Nanobody design against a GrpB family protein

The target is a GrpB family protein from the Terrabacteria group.

Target sequence: MPGLAAKPVIDIQISVASLEATDAFLGPLTDMGLVYRADNPERTKRYFREPPGQRRTHVHVRQLGSFSQQFPLLFRDYLRCHLSAANEYAAAKRHCAAKFRNDRPGYVQAKDAFVWDIIRRADAWAQHTGWTPGPSDA

Starting nanobody, numbered sequentially along the chain: QVQLVESGGGLVRTGGSLRLSCAASGSTSGLYMFKWYRQAPGLQREWIATIFRDGSAFYASSVEGRFTGSRENEETVYLYLNNLEPEDTAVYYCEVFNRATGDTYWGQGTQVTVSS

In silico complex, binder last:
């Protein structure tokens, strides 16, 4: 019960047209006091942190349309809009948890198959409907 | 390429039973899991059962306890429909996922009609 009350991290996602056009976001973000983490090894995003002593804030800048920006949002949005798929995914997780209770690697392997299946269907849905990521989370 | 053919649908009275089959042909190596879906007129397609390569299966709550899936071999699965109700009236579709290629294939469907 008390562990859920741990200090929250502010987690902000910003989508930009190009990570190579740094003028569009680097200056504005640093002018707000955010600290660019150029040492971050993940090249599919740019990462900024709060100034020293400020509330812990993680700012992720991702290129619009990239897999890194799209995958978690697409997965979430697809399941929110497709009750049957959400029920299927939940049932699959319960079945695999029971079947592989003492076999962590087996569980992971089986679960990855369901996740892959869901994201492939979500991608087809996105192409059909014209889905795009929503605005950046606040 | 994989082709799926469903069969075994038909007209049955409430309380009756049917056995549906789904047979895959073509380039069938890598088929990992078969699924059954159904679609009643005017409704969205509903997932109802998944059958793994090893023959184990799990079901949507709407059919659990009444429907049983089984796998005869790498290319053929069955769905046993028991204690059928008018609400089970639908076109039943088979889908298979090929883990090696990431592709899915659908059959044309087989009609199940449950009369009062």
């Amino acid at each position: 019960m008390p562990g859920l009350a741990a200090k929250p991290v502010i987690d902000i996602q910003i989508s930009v047209a190009s990570l190579e056009a740094t003028d569009a976001f680097l200056g504005p973000l640093t002018d707000m006091g955010l600290v660019y983490r150029a040492d971050n090894p993940e090249r599919t995003k740019r990462y900024f942190r709060e100034p020293p002593g400020q509330r812990r804030t993680h700012v992720h800048v991702r290129q619009l349309g990239s897999f890194s920006q799209q995958f978690p949002l697409l997965f979430r949005d697809y399941l929110r809009c497709h009750l049957s798929a959400a029920n299927e995914y939940a049932a699959a997780k319960r079945h695999c948890a029971a079947k592989f209770r003492n076999d962590r690697p087996g569980y992971v392997q089986a679960k990855d198959a369901f996740v892959w299946d869901i994201i492939r269907r979500a991608d087809a849905w996105a192409q059909h409907t014209g889905w795009t990521p929503g605005p950046s989370d606040a | 390429q994989v082709q799926l053919v469903e069969s075994g649908g038909g007209l049955v009275r409430t309380g009756g039973s049917l056995r549906l089959s789904c047979a895959a042909s073509g380039s069938t190596s890598g088929l990992y899991m078969f699924k059954w879906y159904r679609q009643a007129p005017g409704l969205q397609r509903e997932w109802i059962a998944t059958i793994f390569r090893d023959g184990s299966a799990f079901y949507a709550s709407s059919v659990e306890g009444r429907f049983t899936g089984s796998r005869e071999n790498e290319e053929t699965v069955y769905l046993y429909l028991n204690n059928l109700e008018p609400e089970d009236t639908a076109v039943y579709y088979c889908e298979v996922f090929n883990r090696a290629t990431g592709d899915t294939y659908w059959g044309q469907g087989t009609q199940v009609t449950v009369s009062s």

Every structure and binding effect described here is a computational prediction, not a measurement.

Round 1. F97L edits the binder's CDR3, where the phenylalanine rests against target R120. Predicted binding is essentially unchanged, and the baseline keeps F97. Leucine only grazes target A113 and R120, which suggests that the fuller aromatic contact adds little in this setting.

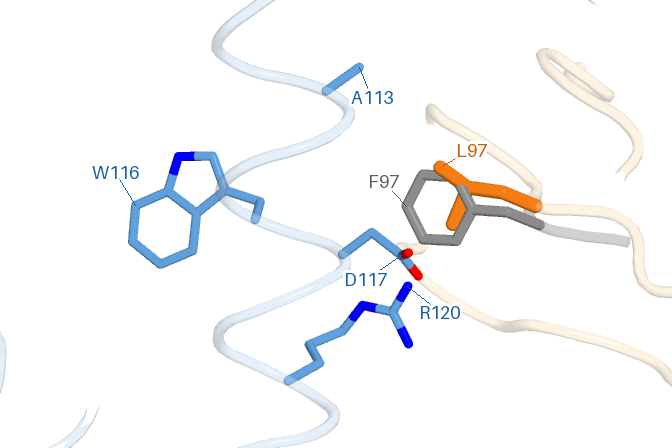
F97L beside target A113, W116, D117 and R120, with the old side chain gray, the new one orange and target residues blue. Here and below, any dashes link polar atoms that lie close in one sampled model; only those that persist from model to model count as bonds in the text.

Round 2. F58I replaces a CDR2 ring that lies across target A91, A92, H95 and F114. The variant is expected to bind about as well as the baseline and is not kept. Isoleucine loses F114 but still covers both alanines and H95, so a smaller hydrophobic side chain appears sufficient on this helix face.

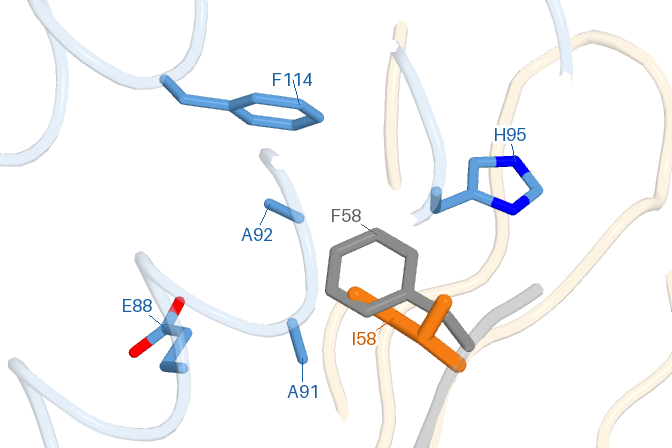
F58I with target E88, A91, A92, H95 and F114.

Round 3. G102I adds a side chain to a CDR3 glycine that just brushes target R120. Predicted binding is improved, and the edit enters the baseline. Isoleucine itself still only brushes R120. Elsewhere, binder R99 gains a hydrogen bond to the backbone of target Q109, while binder F52 and F58 lose contact with target F114. The benefit may be indirect, since replacing a flexible glycine with a branched residue can restrict the shape of a loop.

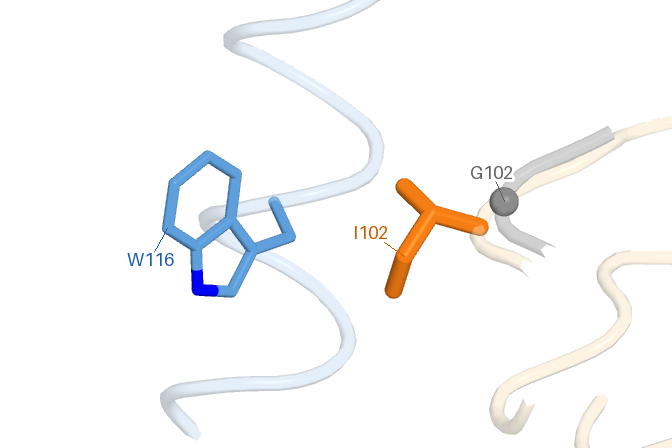
G102I near target W116.

Round 4. Y59K changes a CDR2 tyrosine in marginal contact with target A91. This leaves predicted binding about where it was, and Y59 stays. Lysine makes the same faint contact, so the position probably lies too far out for the added charge to matter.

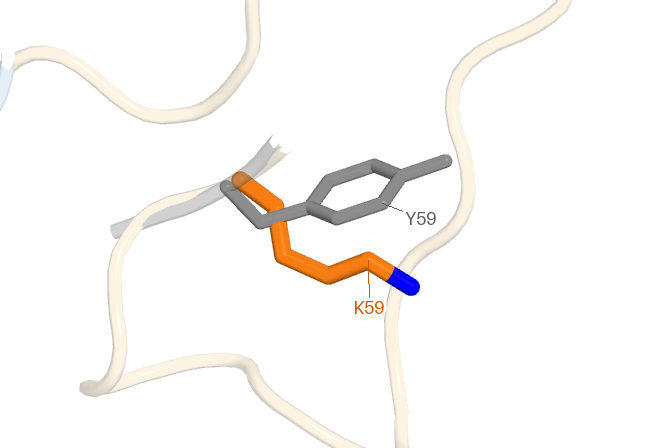
Y59K, with the old binder laid onto the new pose and no target residue close enough to draw.

Round 5. S56R edits a CDR2 serine that hydrogen-bonds to target H95 and K99. The variant is expected to be a much weaker binder and is dropped. It cannot be placed reliably on the target, so its contacts are unknown. A long, positive arginine plausibly crowds a site suited to a small hydroxyl and repels target K99.

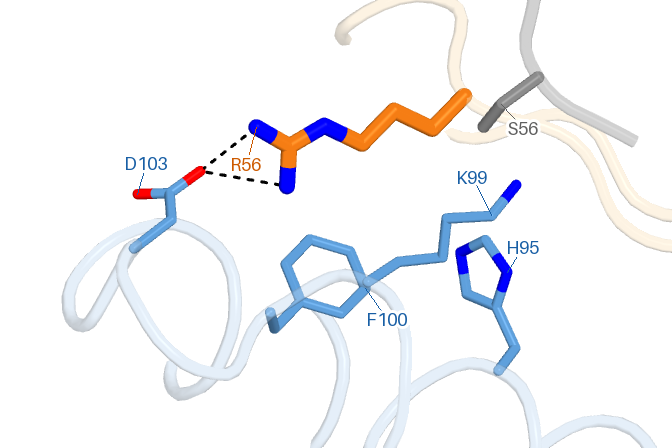
S56R with target H95, K99, F100 and D103.

Round 6. D54Y replaces the CDR2 aspartate that forms a salt bridge with target K99. Predicted binding is reduced, so the baseline retains D54. The modelled arrangement is too uncertain to show new contacts. Tyrosine cannot supply the negative charge that complements the lysine, and that loss, its extra bulk or both may be responsible.

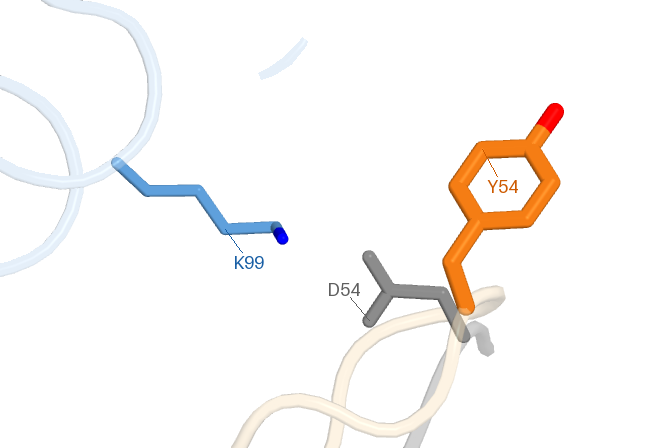
D54Y beside target K99.

Round 7. F97G/T104S trims two CDR3 side chains: in the current baseline, F97 leans on target A113 and T104 on target R120. The pair is expected to make a weaker binder and is not carried forward. No dependable model of the complex emerges. Removing the whole ring could leave a gap and loosen the loop in a way that leucine did not, but its effect cannot be separated from that of T104S.

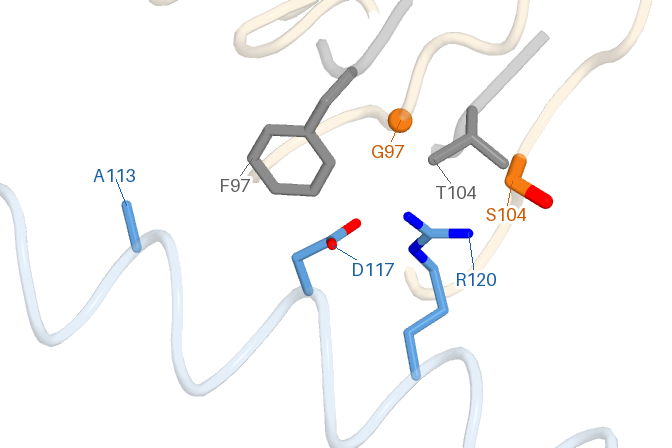
F97G/T104S with target A113, D117 and R120.

Round 8. F52K/A57V edits CDR2, where F52 sits against target H95 and A57 makes only light contact with it. Predicted binding is greatly reduced, and both edits are discarded. The variant's placement is uncertain. Putting a charged lysine on a largely nonpolar patch near target K99 is a plausible cause, although the bulkier valine may also disturb the loop.

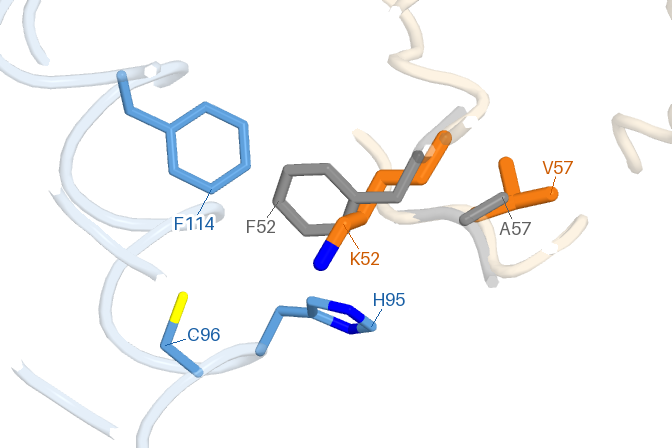
F52K/A57V with target H95, C96 and F114.

Round 9. F58D puts an acid in place of the CDR2 ring covering target A91, A92 and H95. A much weaker binder is expected, and F58 remains. There is no trustworthy binding geometry to inspect, but the contrast with F58I is informative. The site appears to need hydrophobic cover, whereas aspartate would give up water to face alanine methyl groups, with the like charge of target E88 nearby.

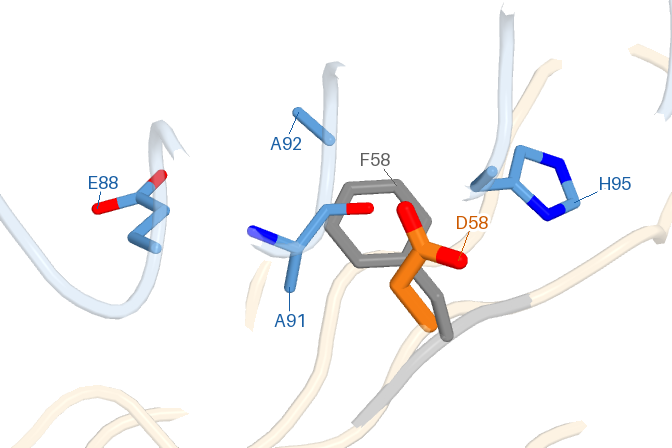
F58D, with the variant laid onto the earlier design's pose, beside target E88, A91, A92 and H95.

Round 10. Y59S shortens the CDR2 tyrosine that skims target A91. Predicted binding is effectively unchanged, and the baseline stands. Serine has no persistent contact with the target, and the hydrogen bond from binder R99 to the target Q109 backbone disappears without evident cost. Together with Y59K, this suggests that the side chain at position 59 contributes little.

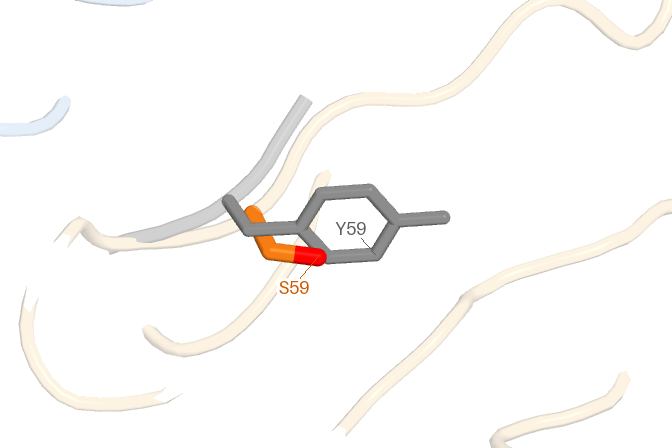
Y59S, with the old binder laid onto the new pose and no target residue within drawing range.

Round 11. N98D gives a negative charge to a CDR3 position that has no lasting contact with the target. The variant is expected to be a stronger binder and becomes the baseline. Aspartate does not engage the target either, but binder I102 now settles against target W116. A subtle adjustment of the loop may bring these hydrophobic side chains together, though the contacts do not show how.

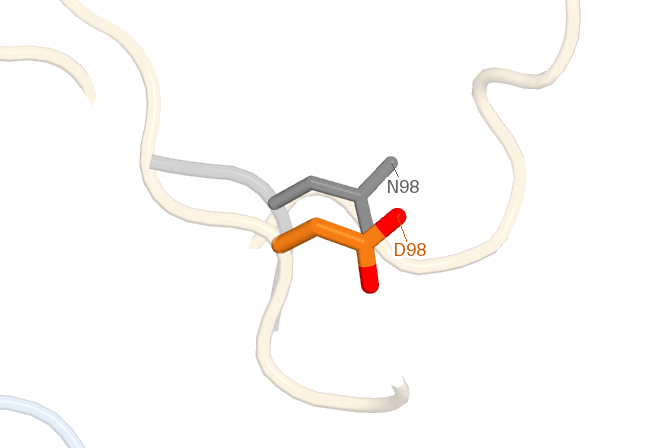
N98D, with no target residue near enough to be drawn.

Round 12. R99Q replaces the CDR3 arginine that lies against target Q109 and hydrogen-bonds to its backbone. Predicted binding is greatly improved, and Q99 joins the baseline. Glutamine preserves the backbone bond, adds hydrogen bonds to the side chains of target Q109 and D112, and rests on target A113. Binder F52 also gains contact with target F100. The shorter, neutral amide can both donate and accept hydrogen bonds, and it probably fits this polar site better than arginine, even with an acidic residue nearby.

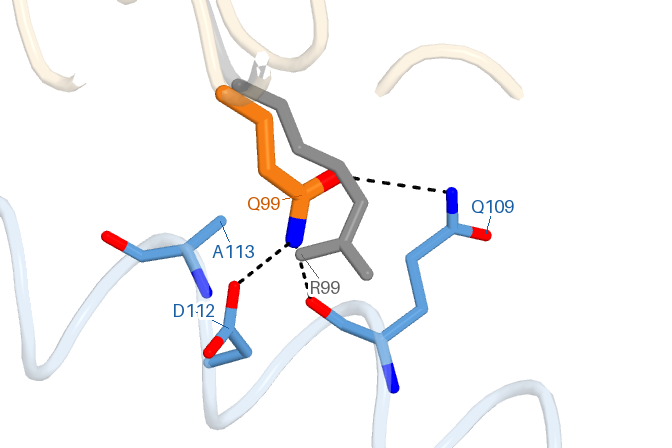
R99Q with target Q109, D112 and A113.

Round 13. F52L/A57P edits CDR2, where F52 now nestles among target H95, C96, F100 and A110, and A57 lightly touches H95. Predicted binding is reduced, so neither edit is kept. Leucine contacts target F114 in place of the ring's partners, while proline stays at the fringe of H95. Binder K35 gains close contact with target E88 and binder F58 regains target F114, but binder Q99 loses its hydrogen bond to target D112. Leucine may fill the site less well, or proline may distort the loop, and the paired edit cannot distinguish the two.

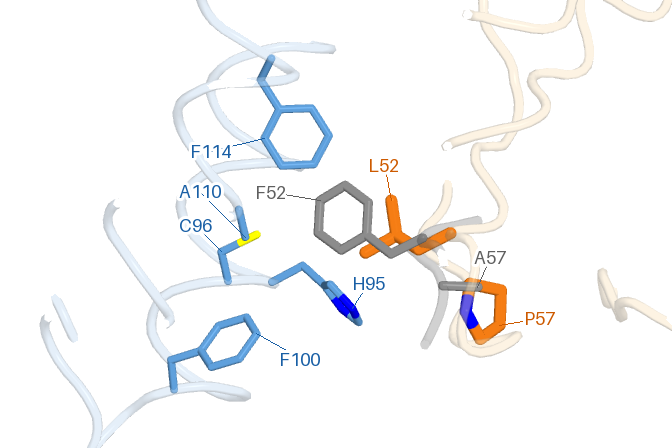
F52L/A57P with target H95, C96, F100, A110 and F114.

Round 14. T104I removes the hydroxyl from a CDR3 threonine that both touches and hydrogen-bonds to target R120. There is no appreciable change in predicted binding, and the edit is not adopted. Isoleucine lies against target D117 and R120 without that bond. Target R120 instead forms a hydrogen bond with the backbone of binder I102 and a salt bridge with binder D103, and binder D54 recovers its salt bridge with target K99. These gains may simply offset the lost bond.

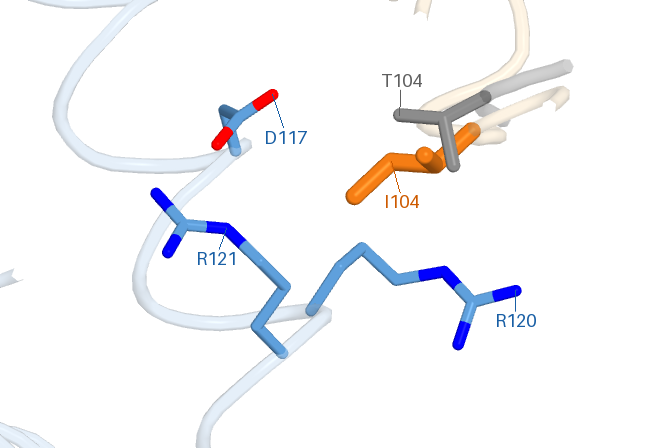
T104I with target D117, R120 and R121.

Round 15. F34W/T104G enlarges a CDR1 residue with no sustained target contact and removes the CDR3 side chain that rests on and hydrogen-bonds to target R120. The result is expected to be a stronger binder, and both edits enter the baseline. W34 remains out of contact with the target, and G104 only grazes R120. Binder F97 now lies against that arginine, which also comes close to the like charge of binder K35. Glycine may make room for R120 to meet the ring, or tryptophan may alter the binder's core, but neither edit is tested alone.

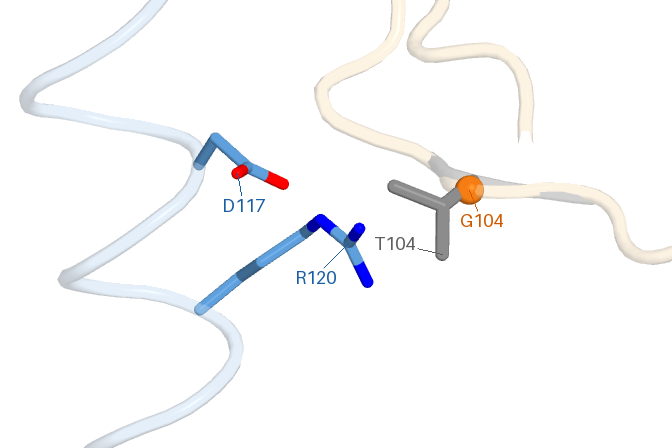
T104G with target D117 and R120.

The best design overall is the one from round 15, which carries F34W/N98D/R99Q/G102I/T104G. It is expected to be a much stronger binder than the starting nanobody, and its interface is modelled with confidence.

Final sequence: QVQLVESGGGLVRTGGSLRLSCAASGSTSGLYMWKWYRQAPGLQREWIATIFRDGSAFYASSVEGRFTGSRENEETVYLYLNNLEPEDTAVYYCEVFDQATIDGYWGQGTQVTVSS

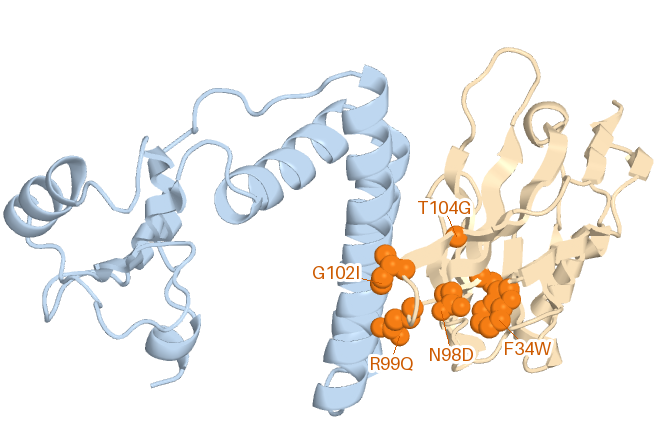
The whole final complex, with the target pale blue, the binder pale orange and side chains that differ from the start shown as orange spheres.

The predictions favor a binder that covers the nonpolar parts of this helical surface and meets their edges with well-fitted polar groups. On the CDR2 side, they favor a hydrophobic residue at binder position 58 over target A91, A92 and H95, with phenylalanine or isoleucine both serving. Binder F52 fills the site formed by target H95, C96, F100 and A110, and both paired edits that replace it reduce predicted binding. Near target K99, they favor a small polar residue at binder position 56 and aspartate at 54, although the D54 salt bridge is not a steady feature of the final model. Binder position 59 tolerates very different side chains.

In CDR3, the clearest predicted gain comes from glutamine at binder position 99, hydrogen-bonding to target Q109 and D112. Binder F97 and I102 provide hydrophobic cover for target W116 and R120, and aspartate at binder position 98 seems to help indirectly. Position 104 does not appear to need a hydroxyl, and glycine there is favored in combination with W34.

The rest of the modelled interface comes from positions these rounds leave untested. Binder Y32 and M33 cover the target helix from Q109 to D117, and binder W47 lies along target N87, E88 and A91. Binder K35 forms salt bridges with target E88 and D117, and binder E95 forms one with target R120, though each also sits near a like charge.

The predictions argue against an acid at binder position 58, arginine at 56 and tyrosine at 54. With less certainty, because the edits come in pairs, they also argue against giving up the ring at 52 or stripping position 97 down to glycine.